Side-chain substitutions in a minibinder for a Methylophaga cupin

The target is a cupin from Methylophaga.

Target sequence: MKHFSLWCLVSLIVFTGKLAADDQAYSGQNLLQSGVDVLGQPLVYPEGTPRITSDIITLAPGEAGKPHIHQIPMFAYVLSGSISVDYGEHGVRTFNAGEALLEAQNVVHFGFNPGSEPVSLLVVYIGSEDLPNASLP

Starting binder: MEIEIEFDGETLYADRATIIEMDGVKRAYLPYRPYDDDDDTTYLFRVAIDSDDVDDIDPEDFEYLVKLN

Predicted starting complex, target first:
Amino acid sequence: MKHFSLWCLVSLIVFTGKLAADDQAYSGQNLLQSGVDVLGQPLVYPEGTPRITSDIITLAPGEAGKPHIHQIPMFAYVLSGSISVDYGEHGVRTFNAGEALLEAQNVVHFGFNPGSEPVSLLVVYIGSEDLPNASLP
Amino acid sequence: MEIEIEFDGETLYADRATIIEMDGVKRAYLPYRPYDDDDDTTYLFRVAIDSDDVDDIDPEDFEYLVKLN
């Protein structure tokens, strides 16, 4: 009984070592953590050799992108301004500066700037060498 | 151009549009605002159009989509 009790006490002391619960390499703010896209669809990583692409996209007031599809996940973060995205039958969403999203996968959409100020986004395509980052429908 | 609609008992105006064609349908997206300069609320509306001229569209054809901030 004493050996089991000592082992439990050692485990309890190590378990109360809250270093695992509080250990972070950096202080920071979580922007998102999700396995689903902005429409609630499960994300699917592409097969094959990874190829990450990152761009800064800028839209002037009233400007729109072309309707398109991503077969791969895309992360986006609004650096400044606001963007609206039309997902067709799934409705229109608006994202403001400081917001992040995982873009709709395999759904036709386009972004546009209905506001009076430019919008700028950081986008990250989580892609592969075998797939384009975007396709026209 | 400047066009008006009535929305929830309030007169709103829009002075710009974004025009996009998708699947053979041309649509205008219009940010409508209150006339109150202290109110920055913006309501986004959409309407199917035959031309780039949004001035002749029946206000009842506009669809409310979302409130912008």

All structures and binding changes described here are computational predictions, not experimental observations.

Round 1. L44M scores far below the starting binder, our first template. Binder Leu44 sits on a strand against target Phe112 and Pro114; with methionine, the model cannot place the binder reliably. This ring-lined patch may prefer a compact, branched side chain to a flexible one.

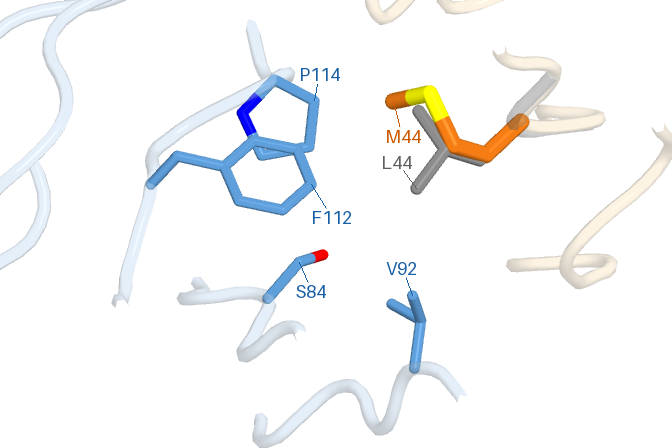
L44M overlaid on the template pose near target Phe112 and Pro114, with the old side chain gray, the new orange and target residues blue. Each close-up shows one of several predicted models, with close polar atoms joined by dashes; some don't hold up in repeat predictions, and the text doesn't count them.

Round 2. With R46E, predicted binding is weaker. Binder Arg46, on the same strand, forms a salt bridge with target Asp86. Glutamate probably turns that attraction into repulsion, and no dependable complex emerges.

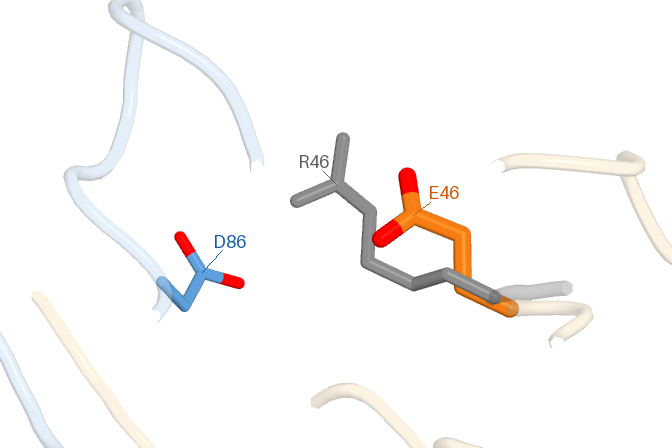
R46E beside target Asp86.

Round 3. M1E, M22D, D40Y and D52E come out behind in the prediction. Three are loop positions without lasting contacts, whereas binder Met22 reaches from a strand to target Pro67 and Phe110. A charge against these nonpolar rings is the likeliest cost, although the variant's placement is uncertain.

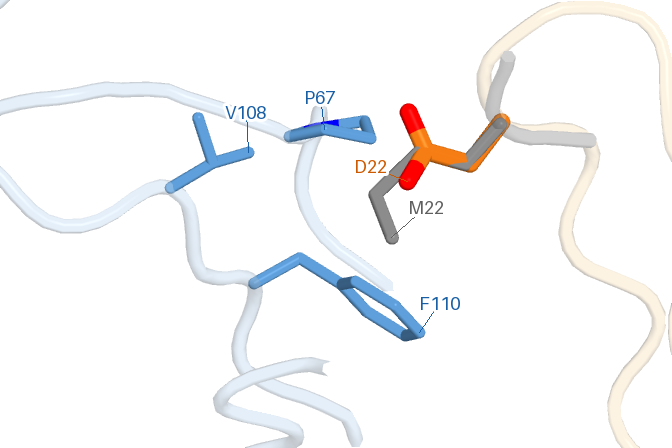
M22D overlaid on the template pose near target Pro67 and Phe110.

Round 4. The pair I20T and R46G scores below the template. Threonine offers less nonpolar surface where binder Ile20 meets target Phe110, and glycine cannot form the salt bridge to target Asp86. Either could explain the poorly defined complex.

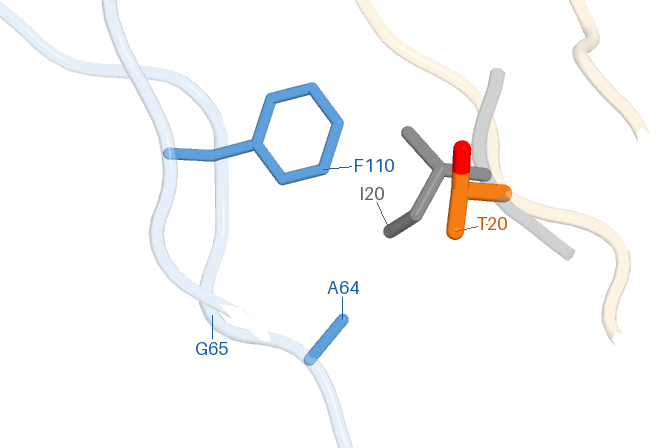
I20T overlaid on the template pose near target Ala64 and Phe110.

Round 5. I20L makes predicted binding much weaker. Leucine matches isoleucine in size, yet the binder no longer docks convincingly. Branching next to the backbone may help binder Ile20 support its strand and fit against target Phe110.

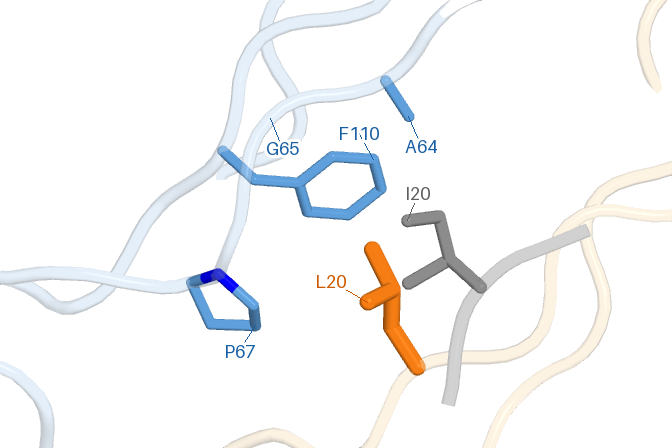
I20L beside target Ala64, Pro67 and Phe110.

Round 6. With I20Q, L44R, L68Y and N69E, the modelled interface deteriorates sharply. Binder Ile20, Leu44 and Leu68 together cover target Phe110, Phe112, Pro114 and Thr94, while binder Asn69 only grazes the target. Added polarity plausibly suits this largely nonpolar surface badly, but no reliable structure identifies the cause.

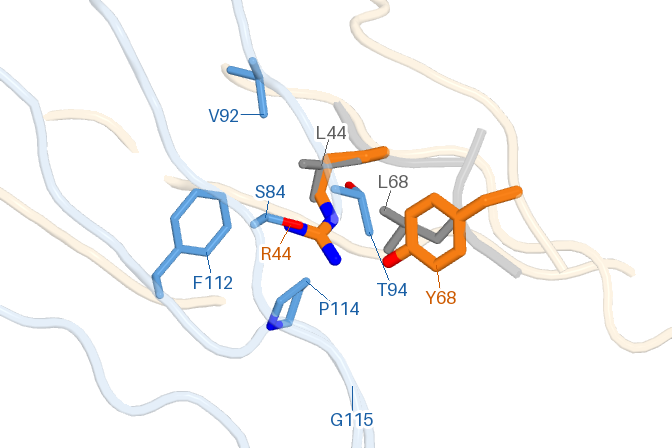
L44R and L68Y overlaid on the template pose near target Thr94, Phe112 and Pro114.

Round 7. L65M and L68F fall behind in the prediction. On the binder's last strand, Leu65 touches target Val92, and Leu68 touches target Thr94 and Pro114. Both replacements remain hydrophobic, suggesting a problem of shape, though their contacts cannot be established.

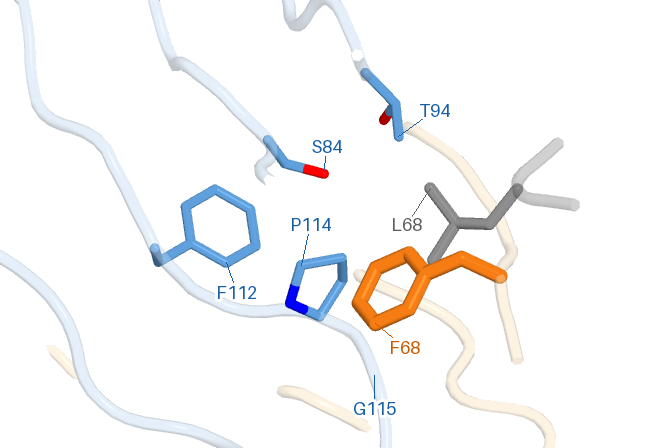
L68F beside target Thr94 and Pro114.

Round 8. R16L, M22I, Y29F and L68A score far below the template. Binder Arg16, in a loop, hydrogen-bonds to the backbone of target Pro114, and binder Tyr29, on a strand, to target Asp86. Their replacements lack these side-chain donors, while the other substitutions shorten nonpolar contact residues. Without a settled pose, the effects cannot be separated.

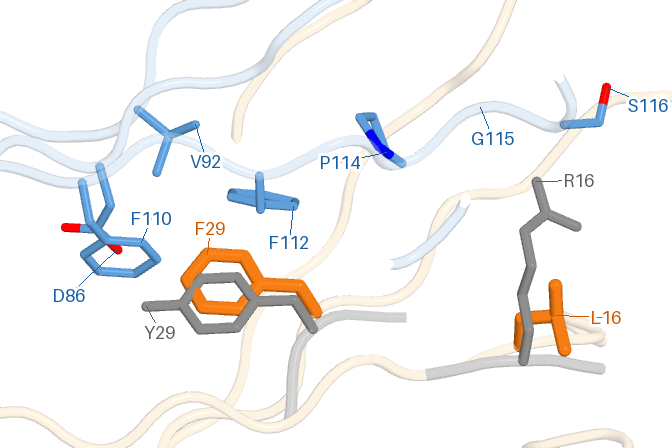
Y29F and R16L near target Asp86, Phe112 and Pro114.

Round 9. With D23E, Y29H, V66Q and L68F, the modelled interface improves, and all four enter the template. Binder His29 keeps tyrosine's hydrogen bond to target Asp86 and its packing against Phe110 and Phe112. Where binder Val66 made only glancing contact, Gln66 hydrogen-bonds to target Ser84 and Thr94. The binder's longer loop residue Glu23 reaches target Val108, and its Phe68 lies against target Pro114 and Gly115. Binder Arg27 and Arg46 gain contacts with target Gly88, although binder Thr18 loses its hydrogen bond to target Gly62. No single substitution can take the credit.

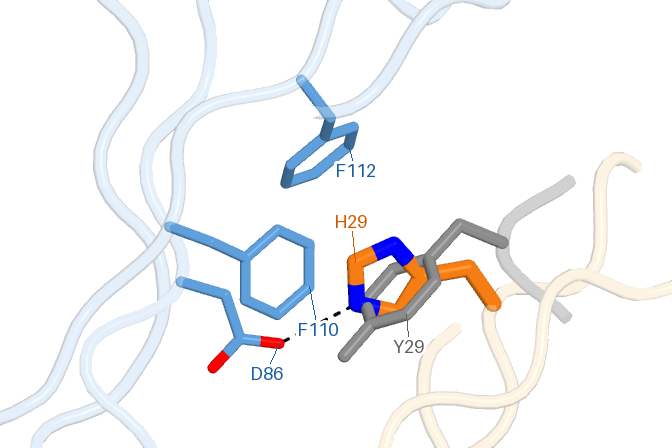
Y29H beside target Asp86, Phe110 and Phe112.

Round 10. I65L's reverse is not needed to read this change: L65I scores above the template and is kept. Both side chains touch target Val92, so the local contact explains little. Elsewhere, binder Arg16 now bonds to the backbones of both target Pro114 and Gly115, and binder Pro31 meets that proline. Isoleucine's preference for strands may subtly reseat the binder.

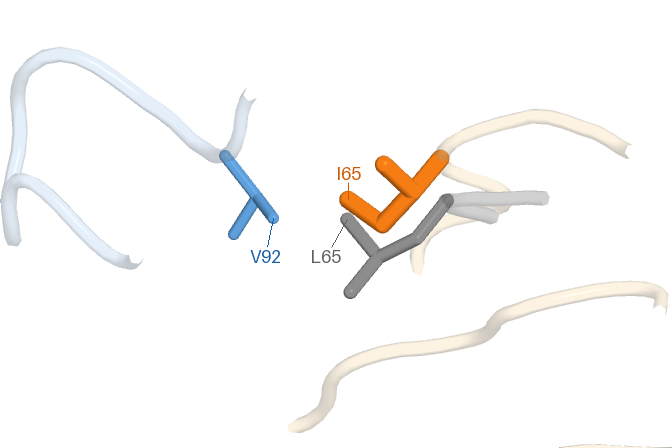
L65I beside target Val92.

Round 11. Predicted binding is much weaker with E21Y, H29M, I65K and N69L. Binder positions 21 and 69 are peripheral, but methionine cannot reproduce histidine's hydrogen bond to target Asp86, and lysine brings charge toward target Val92. These latter changes may explain why no clear pose is found.

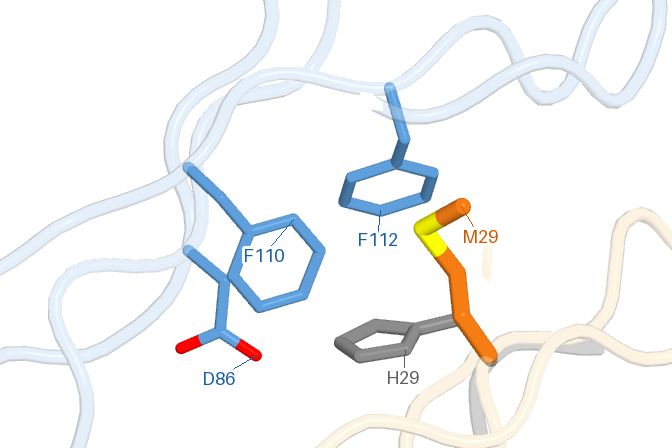
H29M overlaid on the template pose near target Asp86, Phe110 and Phe112.

Round 12. L44Y comes out behind in the prediction. Tyrosine retains leucine's contacts with target Phe112 and Pro114 and adds a hydrogen bond to that proline's backbone. However, binder Arg16 loses its bonds to this target loop, and binder Pro31 loses contact too. The larger ring apparently costs its neighbours more than it contributes.

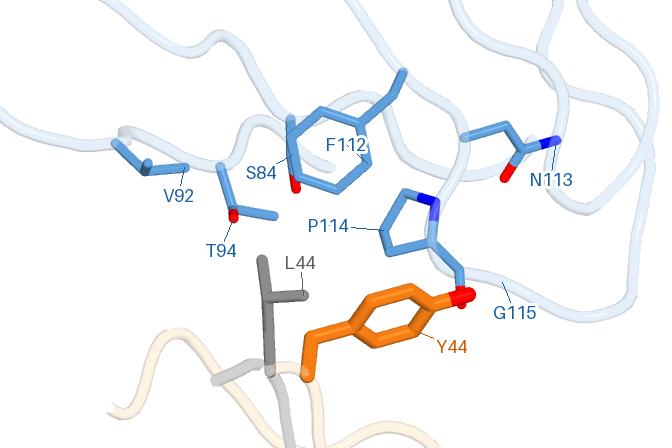
L44Y beside target Phe112, Pro114 and Gly115.

Round 13. Under T18R, I20L, E23R and L44M, the modelled interface deteriorates greatly. I20L and L44M, facing target Phe110 and Phe112 respectively, were each costly alone and probably remain so. The arginines add bulk and charge near target Ala64 and Val108, with unknown effect because the docking is unreliable.

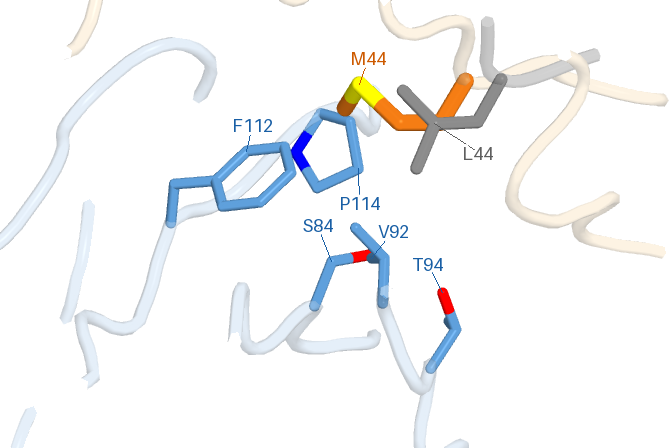
L44M overlaid on the template pose near target Phe112 and Pro114.

Round 14. I20K, E23D, P31Y and F68N score far below the template. Lysine puts charge by target Pro67 and Phe110, aspartate shortens the reach to Val108, and tyrosine may crowd Pro114. Asparagine removes the binder ring resting on target Ser82, Thr94 and Pro114. Any of these could leave the complex ill defined.

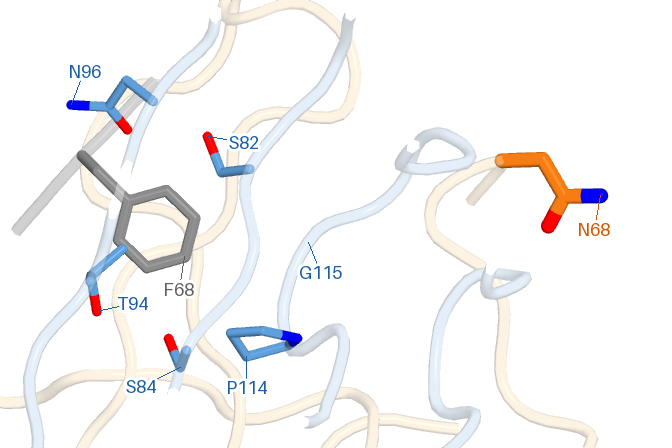
F68N overlaid on the template pose near target Ser82, Thr94 and Pro114.

Round 15. Combining H29F with L44M gives much weaker predicted binding. Phenylalanine preserves a ring at binder position 29 but cannot hydrogen-bond to target Asp86. The pose is uncertain, and L44M, already costly alone, could account for the decline.

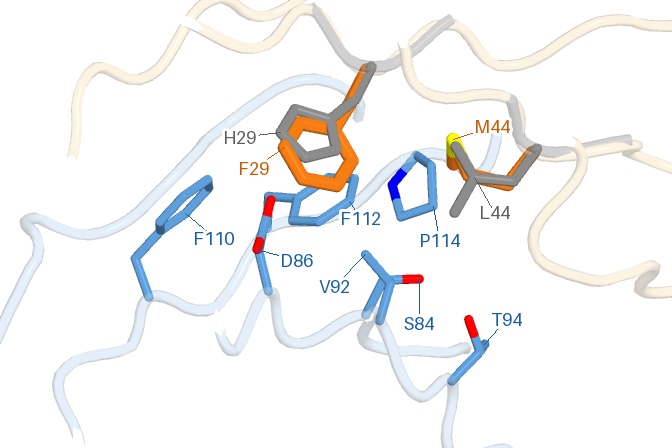
L44M and H29F overlaid on the template pose near target Asp86, Phe112 and Pro114.

Round 16. I20R, E23L, R27L and H29Y finish far behind in the prediction. No trustworthy contacts emerge, but tyrosine bonded to target Asp86 in the starting design. Suspicion therefore falls more on arginine beside target Phe110, or on altered contacts with target Val108 and Gly88.

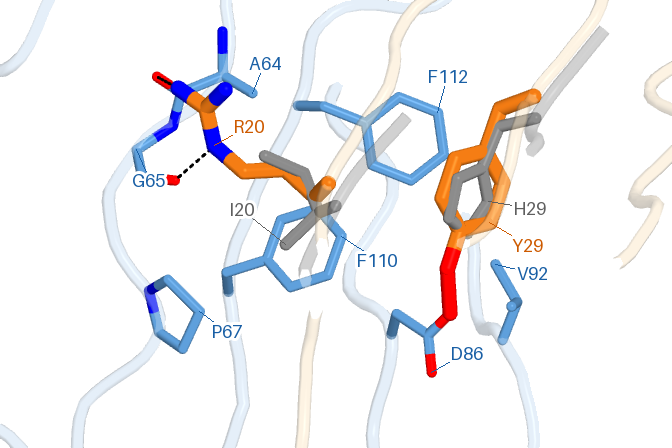
H29Y and I20R near target Pro67, Asp86 and Phe110.

Round 17. The modelled interface deteriorates markedly with E23M and H29D. Aspartate replaces a hydrogen-bond partner of target Asp86 with a like charge, so repulsion may explain the unsettled docking. Methionine beside target Val108 could also contribute.

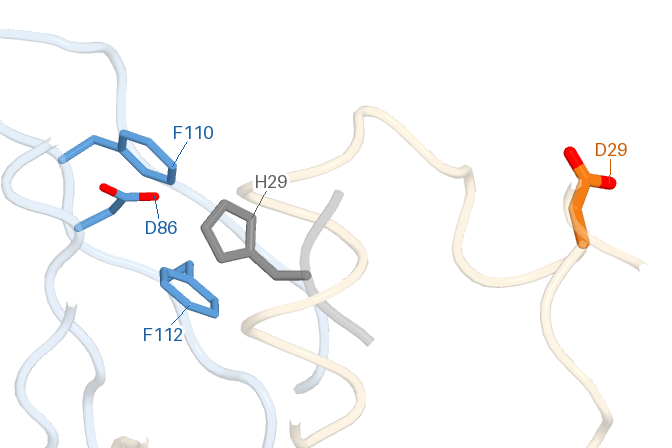
H29D overlaid on the template pose near target Asp86, Phe110 and Phe112.

Round 18. With E63D and Y64N, predicted binding is stronger, and both are kept. Binder Asn64 touches target Val92, whereas tyrosine had no consistent partner; position 63 still has none. Binder Gln66 gains a hydrogen bond to the backbone of target Val92 and packs against it and Arg93. Binder His29, Pro31 and Ile65 give up contacts with target Phe110, Pro114 and Val92, respectively. The pair may let the binder's last strand lie more favourably along the target's.

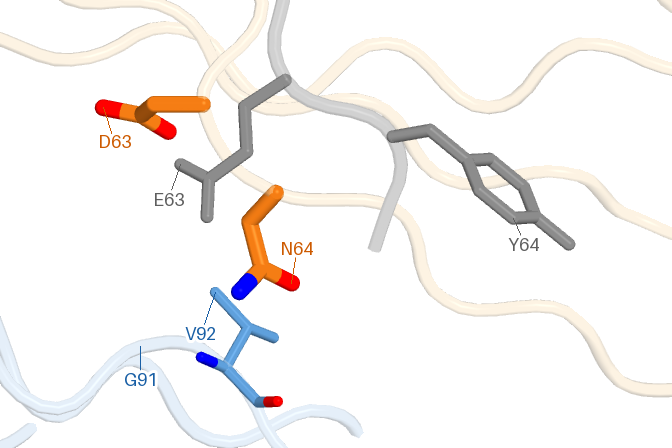
Y64N and E63D near target Gly91 and Val92, with the previous binder overlaid on the new pose.

The best design carries D23E, Y29H, E63D, Y64N, L65I, V66Q and L68F. It scores far above the start, and its interface is predicted with confidence.

Final binder: MEIEIEFDGETLYADRATIIEMEGVKRAHLPYRPYDDDDDTTYLFRVAIDSDDVDDIDPEDFDNIQKFN

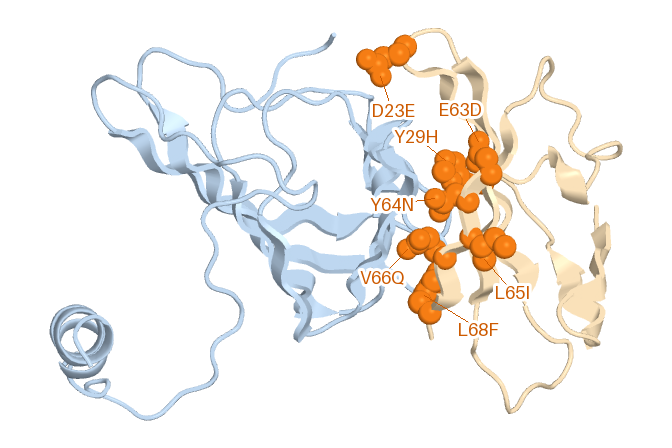
The final complex, with the target pale blue, the binder pale orange and substituted side chains as orange spheres.

The predictions favour a binder that covers target Pro67, Phe110, Phe112 and Pro114 with well-fitted nonpolar side chains: Ile20, Met22, Leu44 and Phe68. They also favour a hydrogen-bonding ring at binder position 29 and arginine at 46 to partner target Asp86. Around these, binder Arg16 bonds to the backbone of target Pro114 and Gly115, and binder Gln66 to target Val92 and Thr94, from a strand where isoleucine is preferred at 65. The changes they disfavour are acids facing target Asp86, charges on the nonpolar patch, and reshaping of binder Ile20 or Leu44, even by similar hydrophobic residues.